# Fitting a minibinder to a SWIM-type domain protein

A tyrosine on one of the target's strands offers a binder both an aromatic ring to lean on and a hydroxyl for hydrogen bonding. The target is a SWIM-type domain-containing protein from Thermoprotei, and our 75-residue minibinder meets it with two helices. Every structure and binding outcome here is computed, not measured.

Target: MTVNYKIVKESLQSSTNLSSLSDRVWESLHERRVLRLTCGETYFWIFSSRERDYLIIPKVYCSCMDFELNVIMRGSKKYCYHLITQYIAEVRGMFRELRINDELLRDVIIEVLYVGRSNTLRKLMMQ

Starting binder: QILIMLRRLAYLLAYLLEFGEEDKDDDSSKEYKKILSIILEVLFEAFGKDGNKGQSKLVKDFYNKLADLFNDSEQ

The two are predicted to dock like this:
Amino acid sequence: MTVNYKIVKESLQSSTNLSSLSDRVWESLHERRVLRLTCGETYFWIFSSRERDYLIIPKVYCSCMDFELNVIMRGSKKYCYHLITQYIAEVRGMFRELRINDELLRDVIIEVLYVGRSNTLRKLMMQ
Amino acid sequence: QILIMLRRLAYLLAYLLEFGEEDKDDDSSKEYKKILSIILEVLFEAFGKDGNKGQSKLVKDFYNKLADLFNDSEQ
Repeated sequence: MTVNYKIVKESLQSSTNLSSLSDRVWESLHERRVLRLTCGETYFWIFSSRERDYLIIPKVYCSCMDFELNVIMRGSKKYCYHLITQYIAEVRGMFRELRINDELLRDVIIEVLYVGRSNTLRKLMMQ
Repeated sequence: QILIMLRRLAYLLAYLLEFGEEDKDDDSSKEYKKILSIILEVLFEAFGKDGNKGQSKLVKDFYNKLADLFNDSEQ
């Protein structure tokens, strides 16, 4: 494994010229696709698209295929668009916050990482 | 399914261990380790307990190897 997390973090921080962000990033921000799940004193970040949900560790990791294939395996990209969207969402407060208990958190984590789409999360968002 | 999940976890672990070594004294490193610990505990409870023997064995072996890595870092 040859991807350096410091390169991802530094590229993300140094490349965020807000005026040059793609339409896809801005659309995702306005649609509030970035979620912060709060369980006790811990935060979990999710990027929720129409079809799939991705776990994000800010500045470090996204569970999406683009990150796996193009950032990790090929090294051809510095970060996926989900990571920059989450970074901007956190800085600008353009995320949706959901407080959840341990049982719901367990279900969401399993569904995101094993299935790739969380029905539990969808139900929570409909409240 | 399970093999894809384990590959993603192995990658996540490699990132967090490399991140933790450079920023040992940083509170961010402690927070990421906490997040990983929670994820591992959830996955072990879901897939590492009784039930489907093949899947639970793979997850249990993976969890035990990761737990050993964290405990060895305490030495």

Each step mutates the best design so far.

## Step 1: L12A+F19Y+V42I

Binder L12 touches target Y61, F19 touches target Y5, and V42 meets target R106, I109 and I110. Do these mutations hurt predicted binding?

Result: No, they help, and all three carry forward. A12 still touches Y61, while Y19 leaves Y5 and grazes target K9. The larger I42 adds target L105, plausibly improving hydrophobic packing, though no mutation can be credited alone.

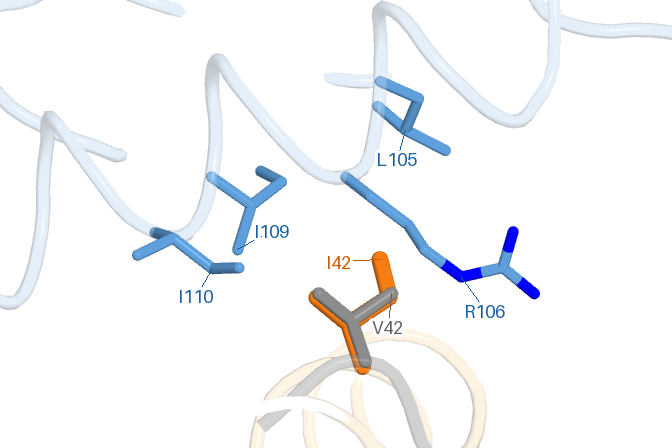
V42I beside target L105, R106, I109 and I110, with the old side chain gray, the new orange and target residues blue. Dashes in these pictures mark polar contacts in a single prediction; the text follows the consensus of the predictions, so the two can differ.

## Step 2: A12R+Y15I+I42Q

Binder A12 touches target Y61, Y15 touches target V3 and Y5, and I42 sits against target I109 and its neighbors. Is this variant likely to be stickier?

Result: No, it is predicted to be far less sticky, with no reliable pose. Arginine may crowd Y61, and glutamine may be too polar beside I109.

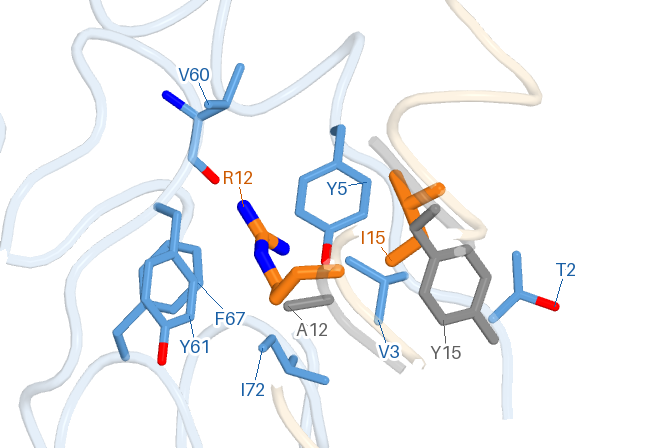
Y15I and A12R, overlaid on the earlier pose, near target V3, Y5 and Y61.

## Step 3: S28W+I35G+I42D

Binder S28 grazes target K9, I35 rests on target F44, and I42 covers the target's I109 patch. Is this a worse binder?

Result: Yes, far worse in the prediction, and its placement is uncertain. Glycine removes a packing side chain and may loosen the helix, while aspartate brings charge to a greasy surface.

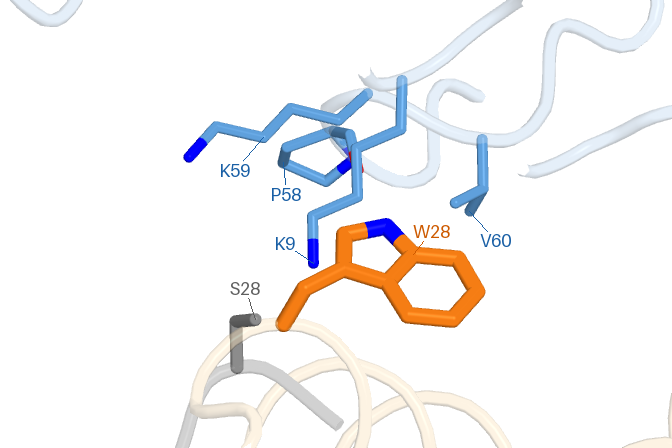
S28W, overlaid on the earlier pose, near target K9, P58, K59 and V60.

## Step 4: R8K+I39T+F47H

Binder R8 forms a salt bridge with target E68, I39 touches target L55, and F47 meets target I110 and Y114. Is predicted binding strengthened, weakened or preserved?

Result: Weakened, by this estimate. No dependable pose emerges, but threonine and histidine may be too polar for those hydrophobic partners.

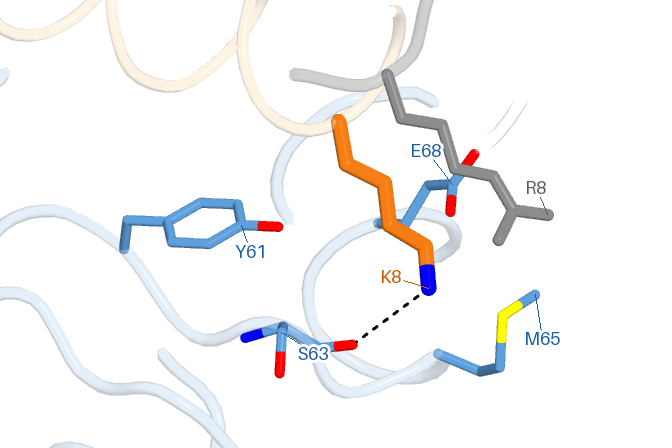
R8K near target Y61, S63, M65 and E68.

## Step 5: Y15Q+I38F+I42M

Binder Y15 contacts target V3 and Y5, I38 meets target F44, and I42 lies on the target's I109 patch. True or false: these mutations cost predicted binding?

Result: True, much is predicted to be lost, and the pose is unresolved. Phenylalanine and methionine remain hydrophobic, so their shapes, or the loss of Y15's ring, may be responsible.

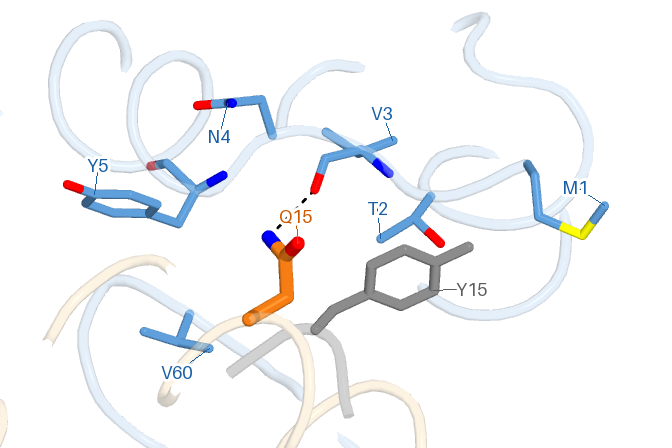
Y15Q near target V3, Y5 and V60.

## Step 6: Y19W+S28W+F47M

Binder Y19 and S28 both skim target K9, while F47 leans on target I110 and Y114. Does this trio improve predicted binding?

Result: No, it makes it worse. W19 reaches target Y5 and K6, and W28 brushes target P58 and V60. M47 finds no lasting partner, a loss that may outweigh those gains.

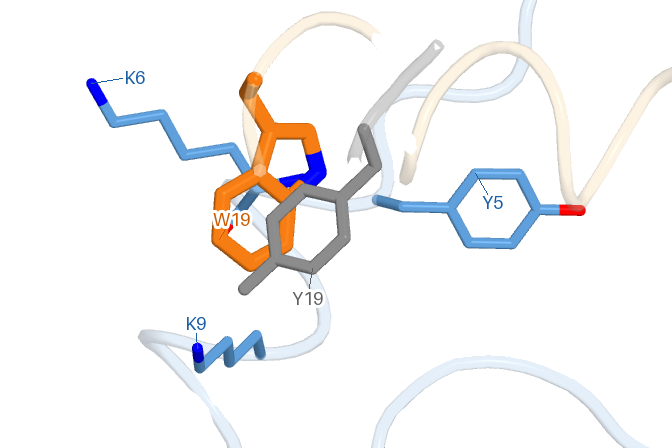
Y19W beside target Y5, K6 and K9.

## Step 7: R8S+Y15L+I39F

Binder R8 pairs with target E68, Y15 touches target V3 and Y5, and I39 meets target L55. Does this combination hurt?

Result: Yes, predicted binding suffers badly, leaving no trustworthy pose. Serine cannot form the salt bridge, and phenylalanine may be too bulky at 39.

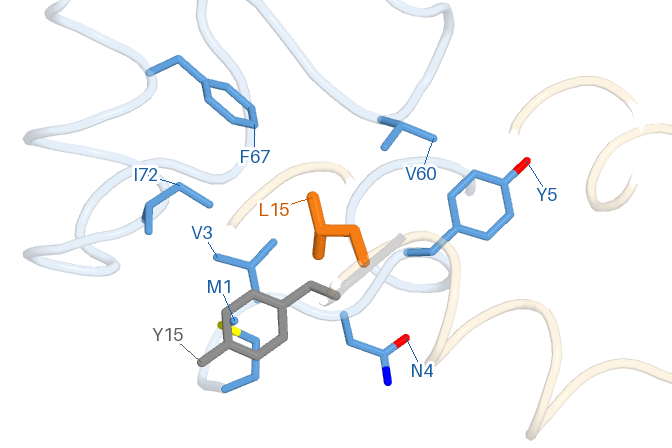
Y15L near target V3, Y5, F67 and I72.

## Step 8: M5Q+A46Y+F47E

Binder M5, A46 and F47 together cover target I110, L113 and Y114. Are the replacements likely to be stickier?

Result: No, they are modelled as far less sticky. The pose is doubtful, but polar glutamine, charged glutamate and a ring replacing a methyl group plausibly suit this hydrophobic helix poorly.

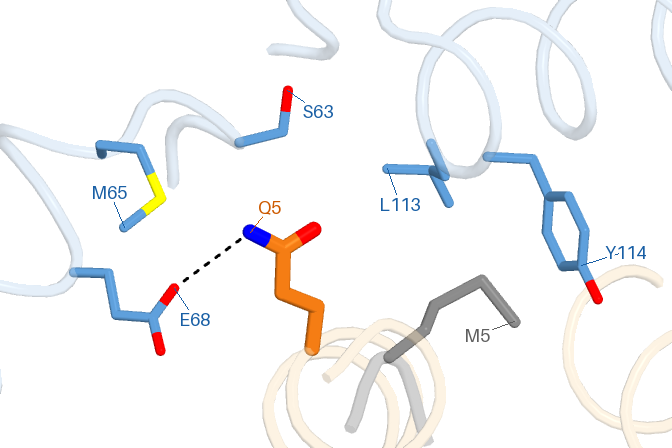
M5Q near target E68, L113 and Y114.

## Step 9: Y15F+Y19F+I39K

Binder Y15 touches target V3 and Y5, Y19 grazes target K9, and I39 contacts target L55. Does this variant bind worse than the best design so far?

Result: Yes, much worse by prediction, without a settled pose. Burying lysine's charge beside L55 is a likely cost, though the two lost hydroxyls could also matter.

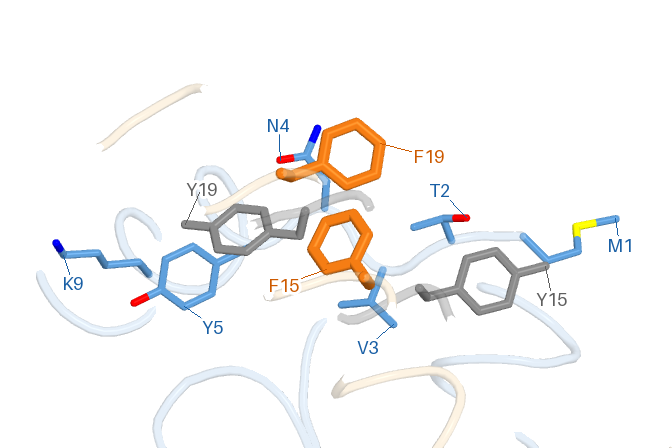
Y15F and Y19F near target V3, Y5 and K9.

## Step 10: I2F+R8A+Y15L

Binder I2 touches target Y114, R8 pairs with target E68, and Y15 meets target V3 and Y5. Does estimated binding rise, fall or hold?

Result: It holds, and the best design so far stays. F2 keeps Y114, A8 touches target Y61, and L15 meets target V3, N4 and V60. The R8 salt bridge seems dispensable here, perhaps offset by new packing such as binder Y11 against target F67.

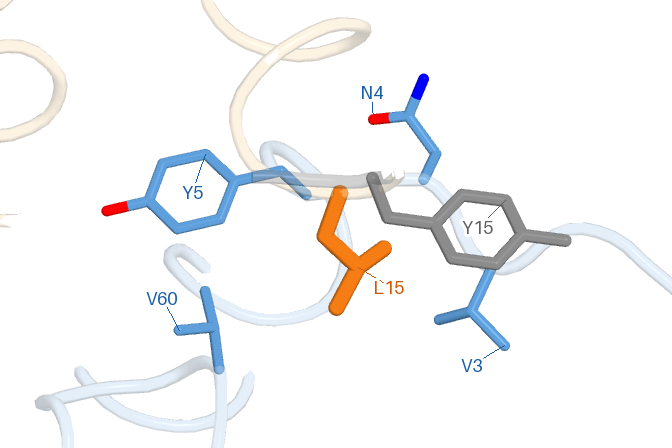
Y15L near target V3, N4, Y5 and V60, with the old binder overlaid on the new pose.

## Step 11: S28E+I42L+F47Y

Binder S28 skims target K9, I42 covers the target's I109 patch, and F47 touches target I110 and Y114. True or false: this trio sacrifices predicted binding?

Result: True, the computed loss is large and the placement uncertain. Leucine's different branching or tyrosine's added hydroxyl may fit poorly, but the new glutamate cannot be ruled out.

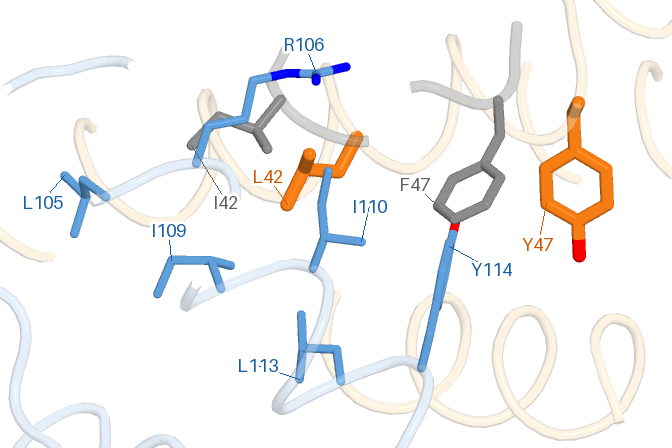
I42L and F47Y beside target L105, I109, I110 and Y114.

## Step 12: Y15L+E22Q+E31Q

Binder Y15 rests on target V3 and Y5, while binder E22 and E31 have no consistent target partner. Does predicted binding improve?

Result: Yes, and all three carry forward. L15 settles against target F67 and I72, Q22 hydrogen-bonds to the backbone of V3 and Y5, and Q31 brushes target Y43. Unlike glutamate, glutamine can donate hydrogen bonds, which may help. Y15L also appears in steps 7 and 10, so its companions evidently matter.

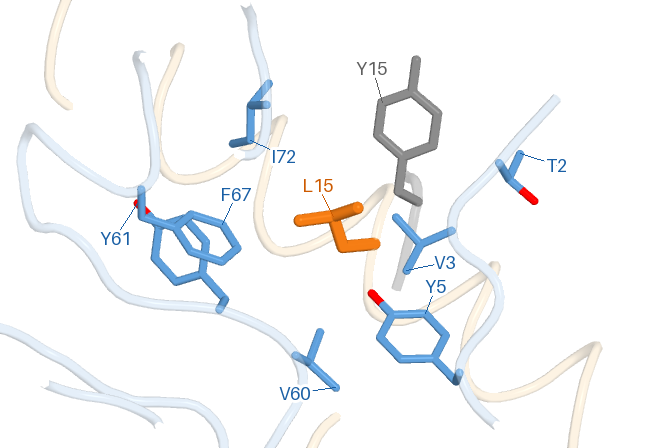
Y15L among target V3, Y5, F67 and I72.

## Step 13: I2V+R8H+E18P

Binder I2 touches target Y114, R8 pairs with target E68, and E18 contacts target T2. Do these mutations hurt?

Result: Yes, predicted binding suffers greatly. V2 keeps Y114 and H8 hydrogen-bonds to target Y61, but P18 loses contact and binder Q22 loses its backbone hydrogen bonds. Proline may distort the helix that positions Q22.

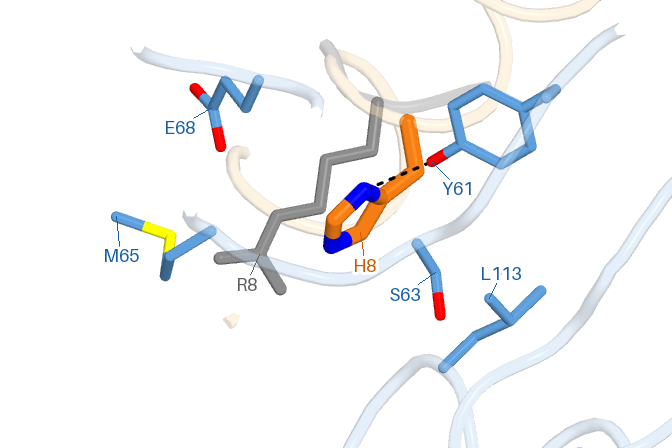
R8H near target Y61, S63 and E68.

## Step 14: L9F+E18I+E45D

Binder L9 grazes target L113, E18 touches target T2, and E45 has no stable contact. Is this version likely to be stickier?

Result: Yes, it is predicted to be far stickier, and all three carry forward. I18 rests on target Y5 and D45 forms a salt bridge with target R106, while F9 has no steady partner. Binder R8 trades target E68 for the backbone of L113. The new hydrophobic contact and charge pair may both contribute.

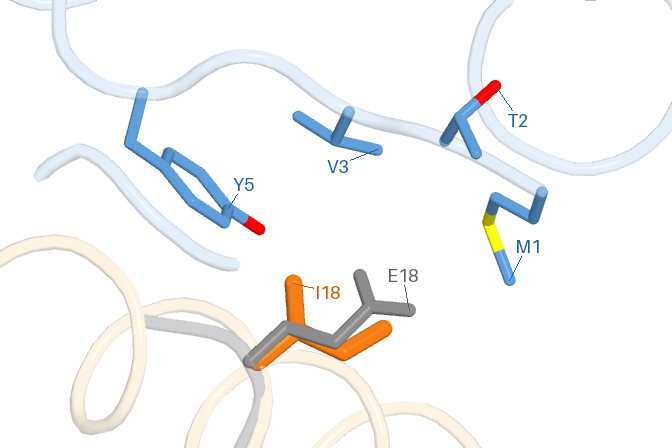
E18I near target T2, V3 and Y5.

## Step 15: L15M+L16Q+D23Y

Binder L15 meets target F67 and I72, L16 skims target V60, and D23 forms a salt bridge with target K9. Do the replacements strengthen, weaken or preserve predicted binding?

Result: They weaken it sharply, by this estimate. The pose shifts: M15 keeps only I72, Q16 hydrogen-bonds to V60's backbone, and Y23 leans on V60. Losing the K9 bridge, and another between binder R7 and target E68, may outweigh the gains, even though binder R8 regains E68.

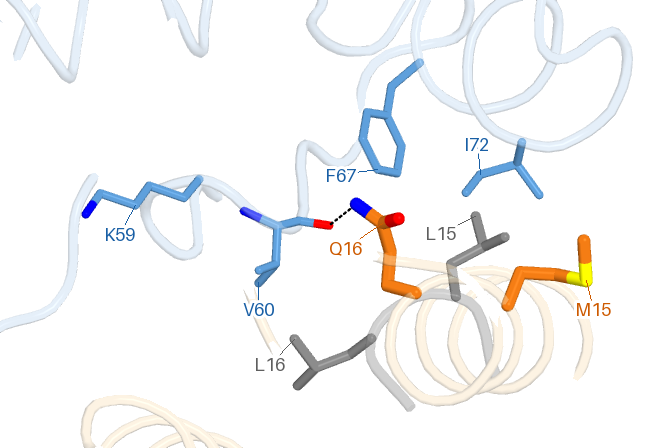
L15M and L16Q near target V60, F67 and I72, with the old binder overlaid on the new pose.

## Step 16: L16M+K34Q+I38T

Binder L16 grazes target V60, K34 grazes target T42, and I38 covers target T42 and F44. Is this variant a worse binder?

Result: Yes, far worse as modelled. M16 loses contact, Q34 hydrogen-bonds to T42, and T38 keeps F44. Threonine offers less hydrophobic surface, and binder R8 loses hydrogen bonds, but the contacts do not clearly explain so large a drop.

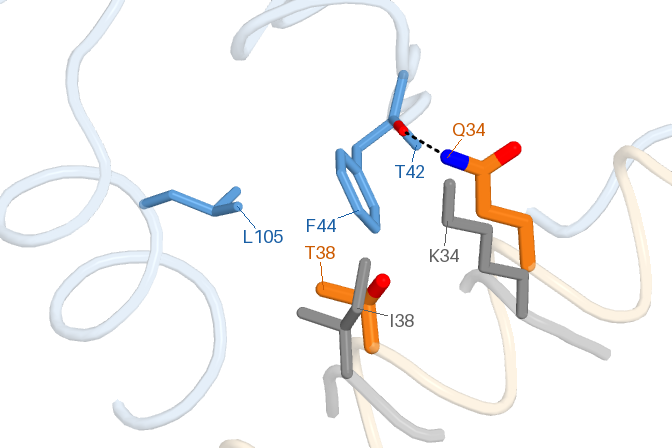
I38T and K34Q beside target T42, F44 and L105.

## Step 17: R7K+Y11T+D23F

Binder R7 pairs with target E68, Y11 lies against target Y61, E68 and I72, and D23 pairs with target K9. True or false: these mutations cost predicted binding?

Result: True, the predicted loss is large, with no credible pose. Threonine probably cannot span the surface Y11 covers, and phenylalanine cannot form a salt bridge.

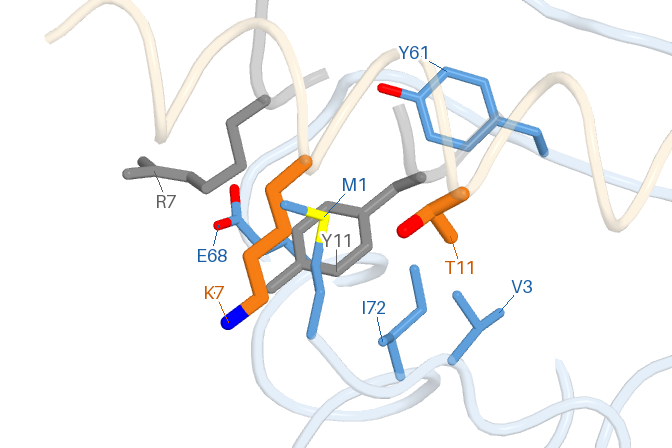
Y11T and R7K near target Y61, E68 and I72.

## What this target wants

The best design comes from step 14 and is predicted to bind far better than the start. It carries L9F+A12 packing changes within the full set L9F+L12A+Y15L+E18I+F19Y+E22Q+E31Q+V42I+E45D.

Final binder: QILIMLRRFAYALALLLIYGEQDKDDDSSKQYKKILSIILEILFDAFGKDGNKGQSKLVKDFYNKLADLFNDSEQ

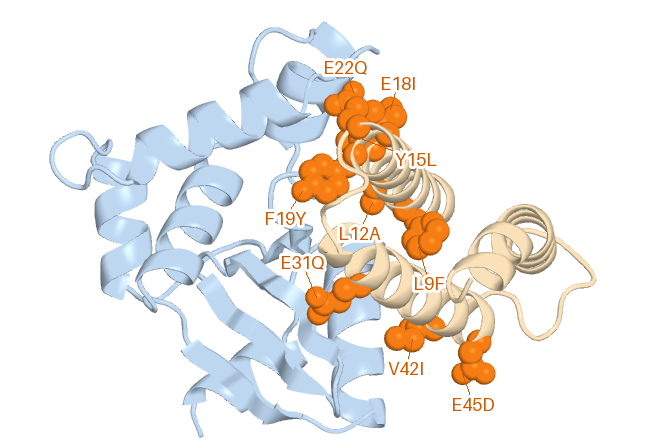
The final complex, with the target pale blue, the binder pale orange and mutated side chains as orange spheres.

On the binder's second helix, the predictions favor isoleucines at 35, 38, 39 and 42 against target F44, L55, I109 and I110, plus phenylalanine at 47 against target Y114. On the first helix, they favor Y11 and A12 against target Y61, L15 against target F67 and I72, and I18 against target Y5.

Around this hydrophobic core, they favor matched polar groups: binder R7, D23 and D45 opposite target E68, K9 and R106, respectively, and binder Q22 at the backbone of target V3 and Y5.

Because mutations come in threes, each individual preference is an inference. With that caveat, the predictions favor avoiding polar or charged side chains at 39, 42 and 47, and glycine or proline within the helices. They also suggest caution over swaps at 42 and 47 that look conservative.